# Nanobody mutations around a methionine of peanut conglutin

A methionine, flanked by other nonpolar side chains and ringed by polar ones, marked the site on the target, conglutin from Arachis hypogaea. The binder was a 116-residue nanobody. All structures and binding effects were evaluated by computation, and none was measured.

Target sequence: MRRERGRQGDSSSCERQVDRVNLKPCEQHIMQRIMGEQEQYDSYDIRSTRSSDQQQRCCDELNEMENTQRCMCEALQQIMENQCDRLQDRQMVQQFKRELMNLPQQCNFRAPQRCDLDVSGGRC

Starting nanobody: EVQLVESGGGLVQPGRSLTLSCAASGFTFILYGMGWYRQAPGKQRELVAAILYRRITYADSVKGRFTISRDNAKNSIYLQMNSLRPEDTALYYCAARGYFDDEQYWGQGTQVTVSS

Residues were numbered sequentially along each chain, without an antibody scheme.

All three binding loops initially met that methionine, target Met35. In CDR1, Ile30 rested on it while Leu31 lay against target Met31 and Gln32. In CDR2, Leu52 and Tyr53 covered it, the backbone at positions 52, 54 and 55 hydrogen-bonded to target Gln88, and Arg54 formed a salt bridge with target Asp89. In CDR3, Tyr99 spanned target Met31, Met35 and Arg86, while Phe100 lay along target Glu27, Gln28 and Met31. This nanobody was the first running best.

## Design 1: Thr28→Asp, Arg55→Lys, Tyr99→Met

Entry for Thr28→Asp, Arg55→Lys and Tyr99→Met. Predicted outcome: little change in affinity. The pose shifted, and Asp28 hydrogen-bonded to target Gln32, which threonine had only grazed. Lys55 kept just its backbone bond to target Gln88, while Met99 preserved the tyrosine's packing but lost hydrogen bonds to target Gln83 and the Arg86 backbone. Gains and losses may have cancelled, and nothing was carried forward.

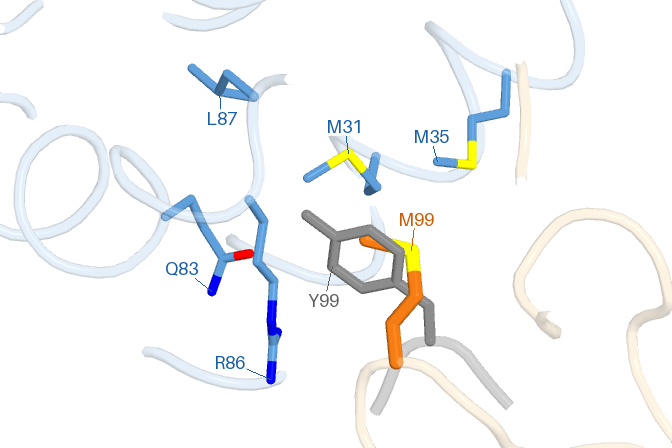
Tyr99→Met near target Met31, Met35, Gln83 and Arg86, with the old side chain gray, the new one orange and target residues blue. Only one of the repeated predictions is pictured each time, with dashes for its possible hydrogen bonds; the text counts only contacts that most of the models share.

## Design 2: Ile30→Tyr, Leu52→His, Tyr53→Met

The variant with Ile30→Tyr, Leu52→His and Tyr53→Met was predicted to bind far less strongly and was discarded. All three original side chains had touched target Met35. No reliable pose emerged, so disruption of that nonpolar cluster by altered shape and polarity remained an inference.

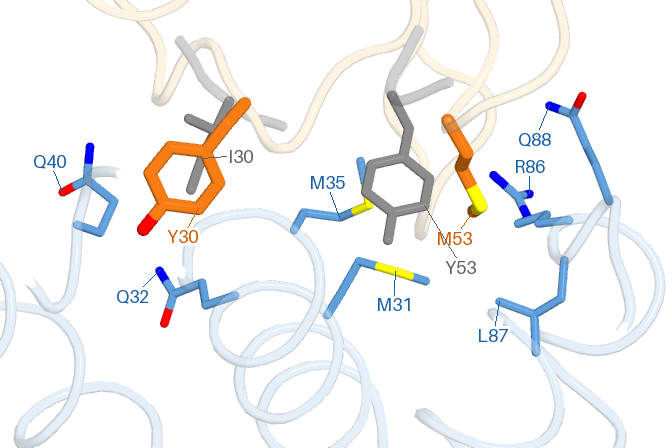
Tyr53→Met and Ile30→Tyr with target Met31, Gln32, Met35 and Gln88.

## Design 3: Leu52→Phe, Arg55→Lys

In silico, Leu52→Phe with Arg55→Lys left affinity about the same, and the running best stood. Phe52 reproduced leucine's contacts with target Met35 and Gln88, suggesting room for a larger nonpolar group. Lys55 only brushed Gln88. Elsewhere, the backbone of binder Phe27 gained a hydrogen bond to target Arg47, while binder Leu31 and Tyr99 lost some packing.

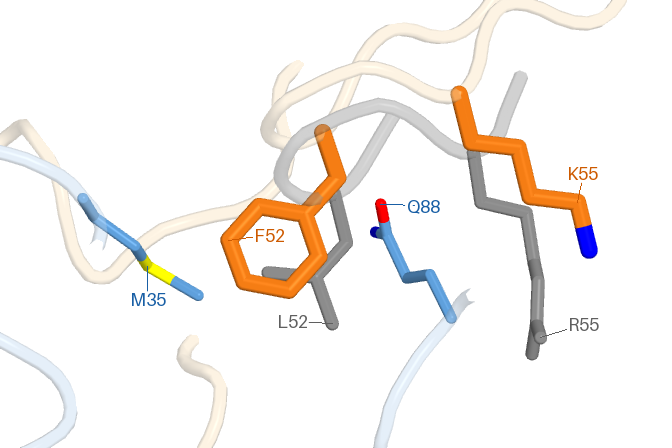
Leu52→Phe and Arg55→Lys beside target Met35 and Gln88.

## Design 4: Ile30→Thr, Leu52→Asn, Tyr99→Leu

The Ile30→Thr, Leu52→Asn and Tyr99→Leu variant was dropped: it was predicted to bind far worse. Its placement was uncertain. Two nonpolar neighbours of target Met35 had become polar, and leucine lacked the hydroxyl with which Tyr99 could bond to target Gln83. Poorer burial of the methionine was a plausible cause.

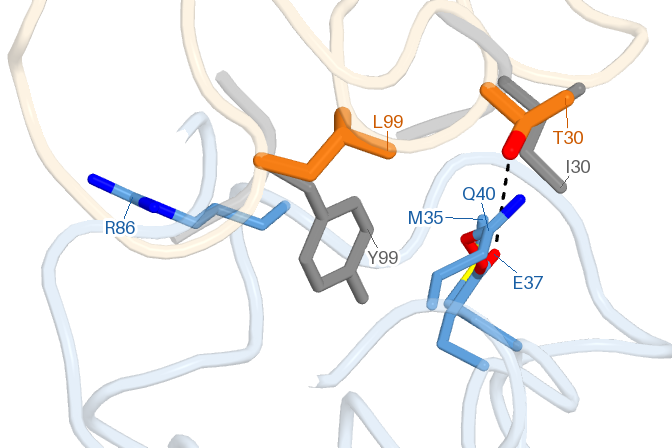
Tyr99→Leu and Ile30→Thr with target Met35, Glu37, Gln40 and Arg86, the old binder overlaid on the new pose.

## Design 5: Arg54→Ser, Phe100→Asn

Applied to this binder, Arg54→Ser and Phe100→Asn were predicted to be highly detrimental and were not kept. Arg54 had paired with target Asp89 and reached Gln91 and Gln95, while Phe100 had covered the helix around target Met31. Short, neutral, polar replacements could probably do neither job, although no dependable structure showed this.

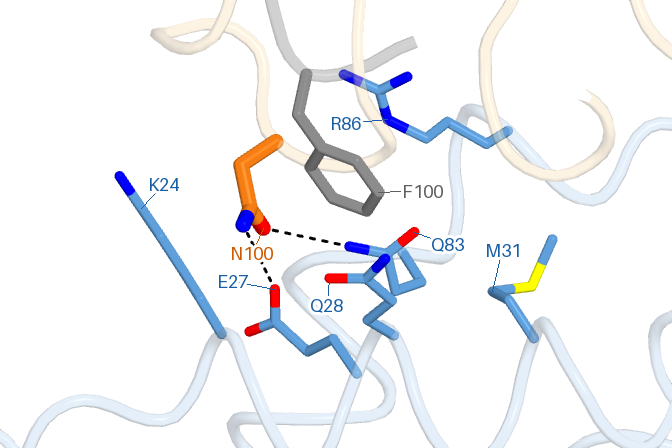
Phe100→Asn with target Lys24, Glu27, Gln28 and Met31.

## Design 6: Leu52→Arg, Tyr53→Phe, Tyr99→Phe

Carrying Leu52→Arg, Tyr53→Phe and Tyr99→Phe, the nanobody was expected to bind much more weakly than the running best, which stayed. The tyrosines had hydrogen-bonded to target Gln95 and Gln83, respectively, and both lost their hydroxyls. Arginine brought charge to a position that had faced target Met35. Neither effect was isolated, and the pose was unresolved.

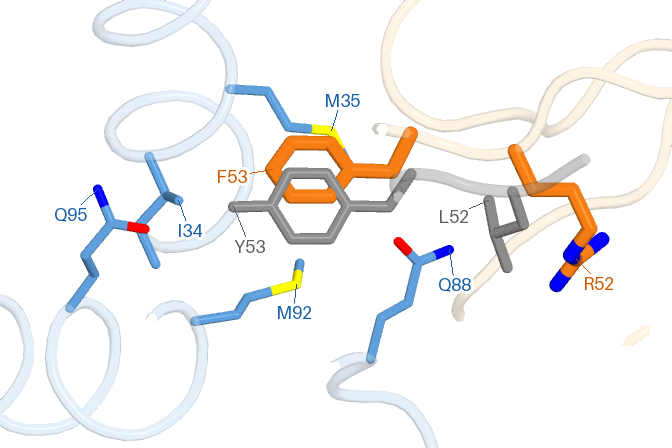
Tyr53→Phe and Leu52→Arg with target Ile34, Met35, Gln88, Met92 and Gln95.

## Design 7: Leu52→Phe, Tyr99→Met

Entry for Leu52→Phe and Tyr99→Met. Predicted outcome: a slight gain of affinity. Phe52 still met target Met35 and Gln88. Met99 held on to target Met31 and Arg86 but gave up Met35 and Gln83, and binder Tyr53 slipped off target Ile34. These contacts did not explain the gain. Both mutations entered the running best.

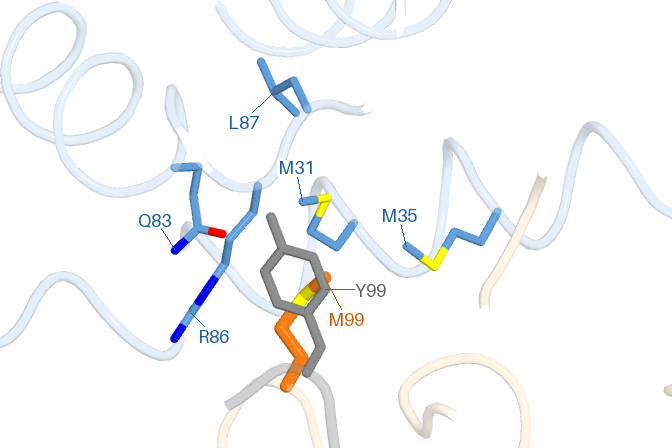
Tyr99→Met among target Met31, Met35, Gln83 and Arg86.

## Design 8: Thr28→Asp, Arg97→His, Gly98→Asp

The variant with Thr28→Asp, Arg97→His and Gly98→Asp was predicted to bind more strongly, and all three were carried forward. Where threonine had skimmed target Gln32, Asp28 settled against target Arg50, an opposite charge. Binder positions 97 and 98 had no stable target contact before or after, but may have reshaped CDR3, since Met99 now reached target Glu27 and Gln28. Binder Leu31 also gained target Gln28, while Tyr53 lost its bond to target Gln95 and Phe100 lost a contact with target Gln83. No single mutation could be credited.

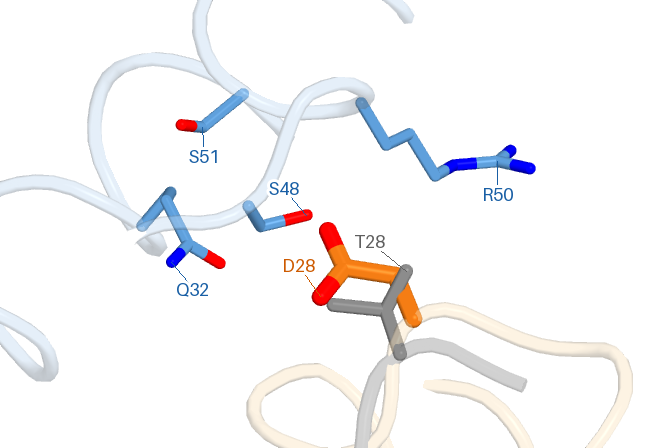
Thr28→Asp near target Gln32, Ser48, Arg50 and Ser51.

## Design 9: Phe52→Leu, Tyr53→Gly, Arg55→Lys

In silico, Phe52→Leu, Tyr53→Gly and Arg55→Lys lowered affinity sharply and were set aside. In the running best, Tyr53 lay across target Ile34, Met35, Gln38, Gln88 and Met92, a surface glycine could not cover. Leu52 and Lys55 had been tolerated earlier, making the missing ring the likeliest cause, though the new pose was unreliable.

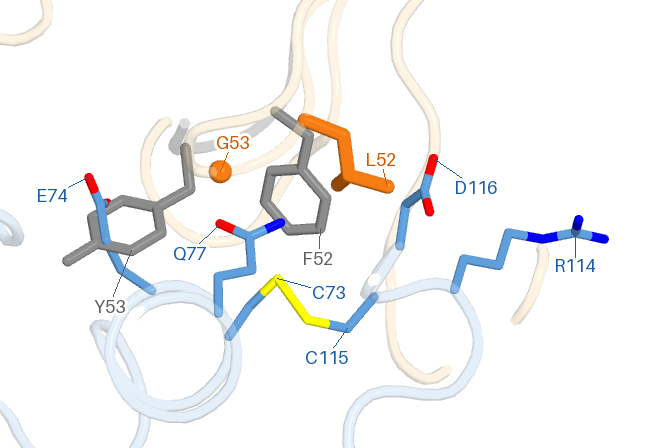
Tyr53→Gly and Phe52→Leu with target Glu74, Gln77 and Arg114, the old binder overlaid on the new pose.

## Design 10: Ile30→Phe, Arg54→Leu, Arg55→Leu

The Ile30→Phe, Arg54→Leu and Arg55→Leu variant was dropped: its computed binding was far worse. It found no convincing placement. Leucines probably suited the polar target loop at Gln88 and Asp89 poorly, and could not supply the salt bridge. Phenylalanine may also have crowded target Met35 and Glu39, where Ile30 had fitted.

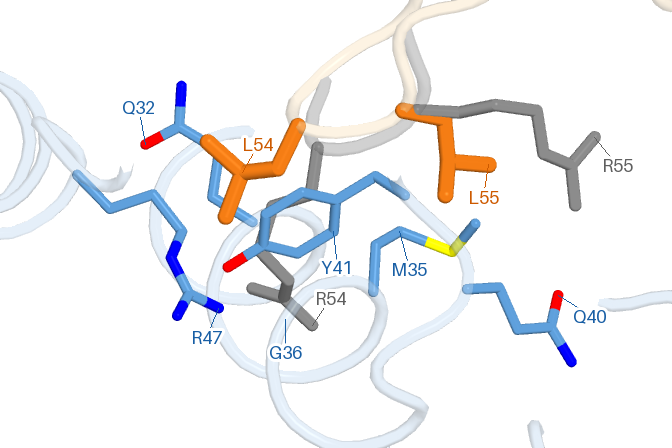
Arg54→Leu and Arg55→Leu with target Gln32, Met35, Tyr41 and Arg47, the old binder overlaid on the new pose.

## Design 11: Asp28→Thr, Tyr53→Gly

Applied together, Asp28→Thr and Tyr53→Gly were predicted to harm binding severely, and neither was kept. They removed the negative charge beside target Arg50 and the ring spanning target Met35 and Met92. Either loss could have mattered, and the complex was too uncertain to say which.

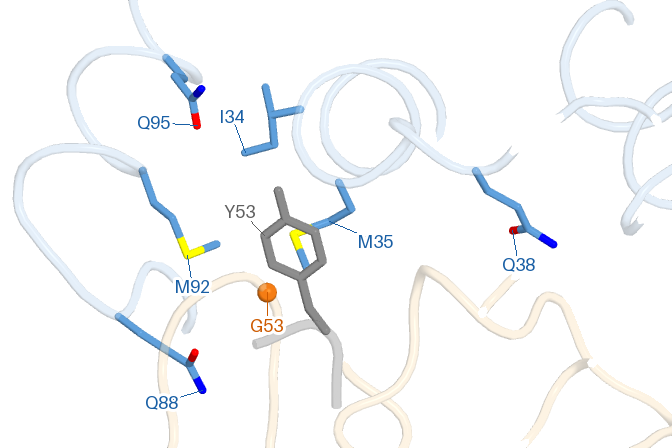
Tyr53→Gly with target Ile34, Met35, Gln88 and Met92.

## Design 12: Arg55→Lys

Carrying Arg55→Lys alone, the nanobody was expected to bind much like the running best, which kept its arginine. Lysine made the same backbone hydrogen bond and packing contact with target Gln88. A main-chain bond needs no particular side chain, which probably helped one long, positive residue stand in for another.

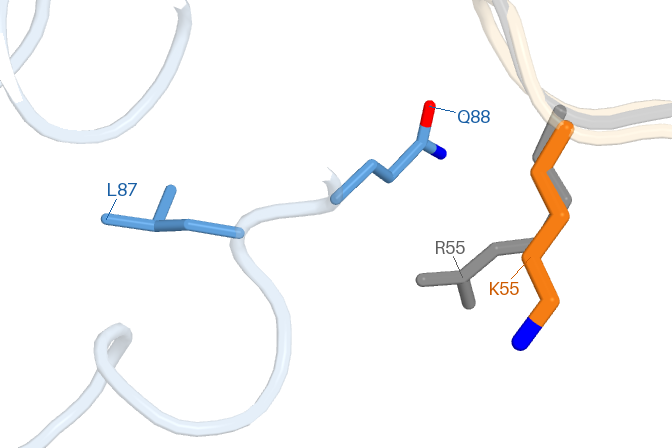
Arg55→Lys beside target Leu87 and Gln88.

## Design 13: Arg54→His, Arg55→Leu, Asp101→Tyr

Entry for Arg54→His, Arg55→Leu and Asp101→Tyr. Predicted outcome: a large loss of affinity. Salt bridges had joined binder Arg54 to target Asp89 and binder Asp101 to target Arg86. Largely uncharged replacements presumably forfeited both, although the new contacts could not be assigned. The running best was unchanged.

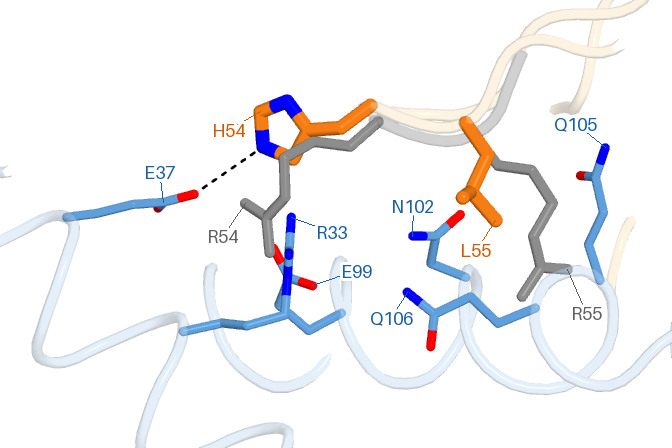
Arg54→His and Arg55→Leu with target Arg33, Glu37, Glu99 and Asn102, the old binder overlaid on the new pose.

## Design 14: Tyr53→Phe, Arg55→Lys, Met99→Phe

The variant with Tyr53→Phe, Arg55→Lys and Met99→Phe was predicted to bind far less strongly and was rejected. Lys55 alone had been neutral, which pointed toward the other two. A rigid ring may have fitted target Glu27, Gln28 and Met31 less well than flexible methionine, or the Tyr53 hydroxyl may have mattered even without a steady hydrogen bond. No trustworthy pose settled the question.

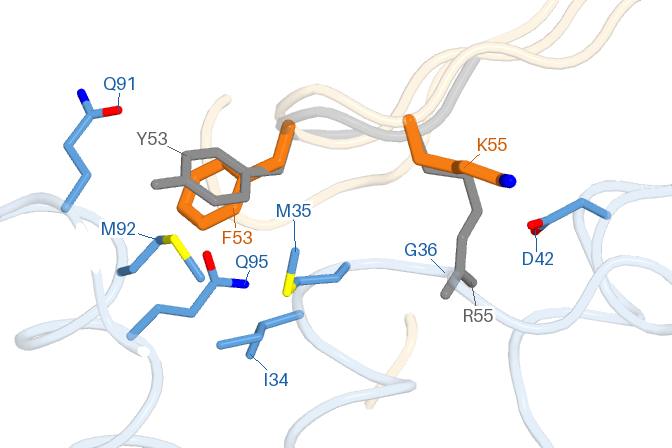
Tyr53→Phe and Arg55→Lys with target Ile34, Met35, Met92 and Gln95, the old binder overlaid on the new pose.

## Design 15: Tyr53→Pro, Arg55→Lys

In silico, Tyr53→Pro with Arg55→Lys greatly reduced affinity and went no further. The binding mode was undefined, but with lysine tolerated alone, proline was the probable cause. It could hardly match tyrosine's reach from target Met35 to Met92, and may have bent the backbone that bonded to target Gln88.

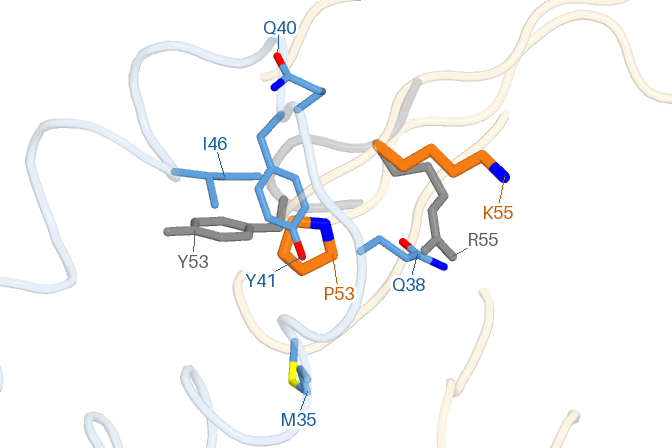
Tyr53→Pro and Arg55→Lys with target Met35, Gln38 and Tyr41, the old binder overlaid on the new pose.

## Design 16: Ile30→Asn, Leu31→Tyr, Arg55→Gln

The Ile30→Asn, Leu31→Tyr and Arg55→Gln variant was dropped: it was expected to bind much worse. Asparagine put an amide where isoleucine had met target Met35, tyrosine added bulk where leucine had fitted target Gln28, Met31 and Gln32, and glutamine removed a charge near target Gln88. Any of these might have contributed, and no firm pose was obtained.

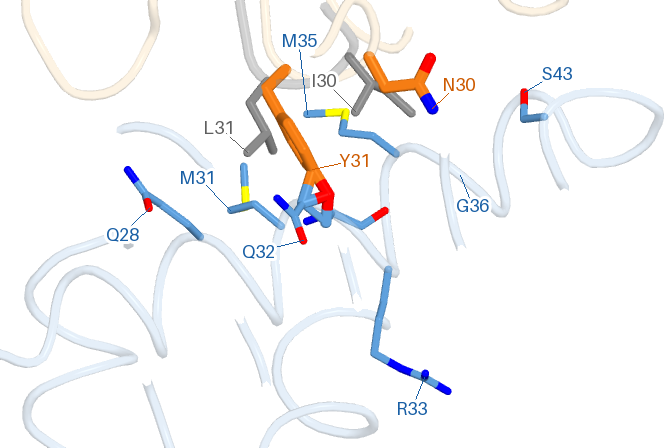
Leu31→Tyr and Ile30→Asn with target Gln28, Met31, Gln32 and Met35.

## Design 17: Asp28→Glu

Applied alone, Asp28→Glu was predicted to be strongly detrimental to binding, so aspartate stayed. Asp28 had rested against target Arg50, and glutamate offered the same charge one methylene farther out. The result suggested a tight geometric requirement, but the nanobody could not be placed reliably, and the earlier contact did not explain so large a loss.

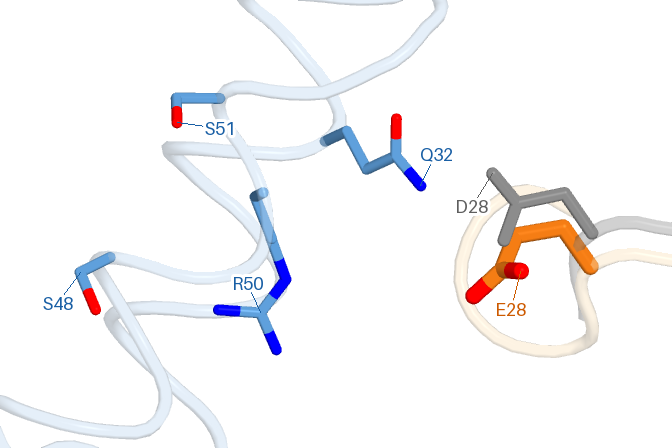
Asp28→Glu near target Gln32, Ser48, Arg50 and Ser51.

## Design 18: Asp102→Glu

Carrying Asp102→Glu, the nanobody was predicted to be a stronger binder than the running best, and replaced it. Both acids formed a salt bridge with target Lys24, so the partner did not change. Glutamate's extra length may have let the charges meet with less strain.

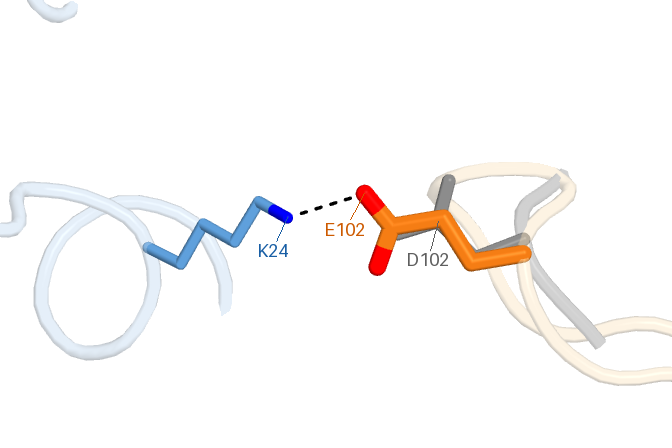
Asp102→Glu beside target Lys24.

## The resulting nanobody

Design 18 was the overall best, with a confidently modelled interface and far better predicted binding than the start. It carried Thr28→Asp, Leu52→Phe, Arg97→His, Gly98→Asp, Tyr99→Met and Asp102→Glu. Its Asp28 formed a salt bridge with target Arg50 and a hydrogen bond with target Gln32, and framework Asn72 bonded to target Glu39.

Final sequence: EVQLVESGGGLVQPGRSLTLSCAASGFDFILYGMGWYRQAPGKQRELVAAIFYRRITYADSVKGRFTISRDNAKNSIYLQMNSLRPEDTALYYCAAHDMFDEEQYWGQGTQVTVSS

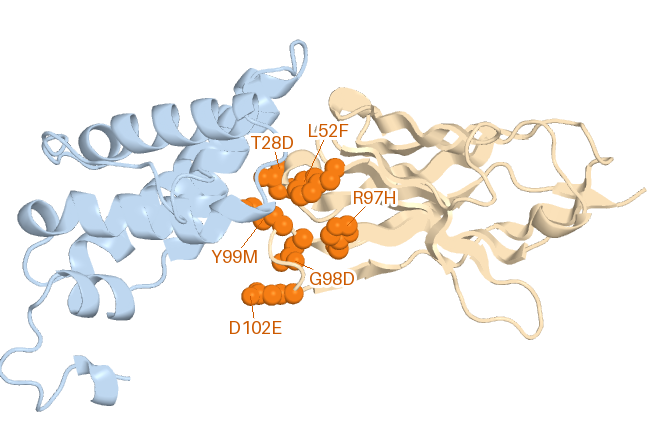
The final complex, with the target pale blue, the binder pale orange and side chains that differ from the start as orange spheres.

## What this target wanted from a binder

The predictions favored nonpolar cover for the helix bearing target Met31 and Met35: aliphatic residues at binder positions 30 and 31, phenylalanine or leucine at 52, tyrosine at 53, methionine or tyrosine at 99, and phenylalanine at 100. Alongside, the CDR2 backbone held target Gln88, with arginine or lysine serving at 55.

Around that core they favored complementary charges, with binder Asp28, Arg54, Asp101 and Glu102 facing target Arg50, Asp89, Arg86 and Lys24, respectively. Length mattered too, as single mutations supported the shorter acid at 28 and the longer one at 102.

The predictions argued against polar residues at binder positions 30 and 52 and against removing salt bridges. Every design that replaced binder Ile30, Tyr53 or Arg54 had far worse computed binding, although none of the three was changed alone, so their individual importance remained an inference.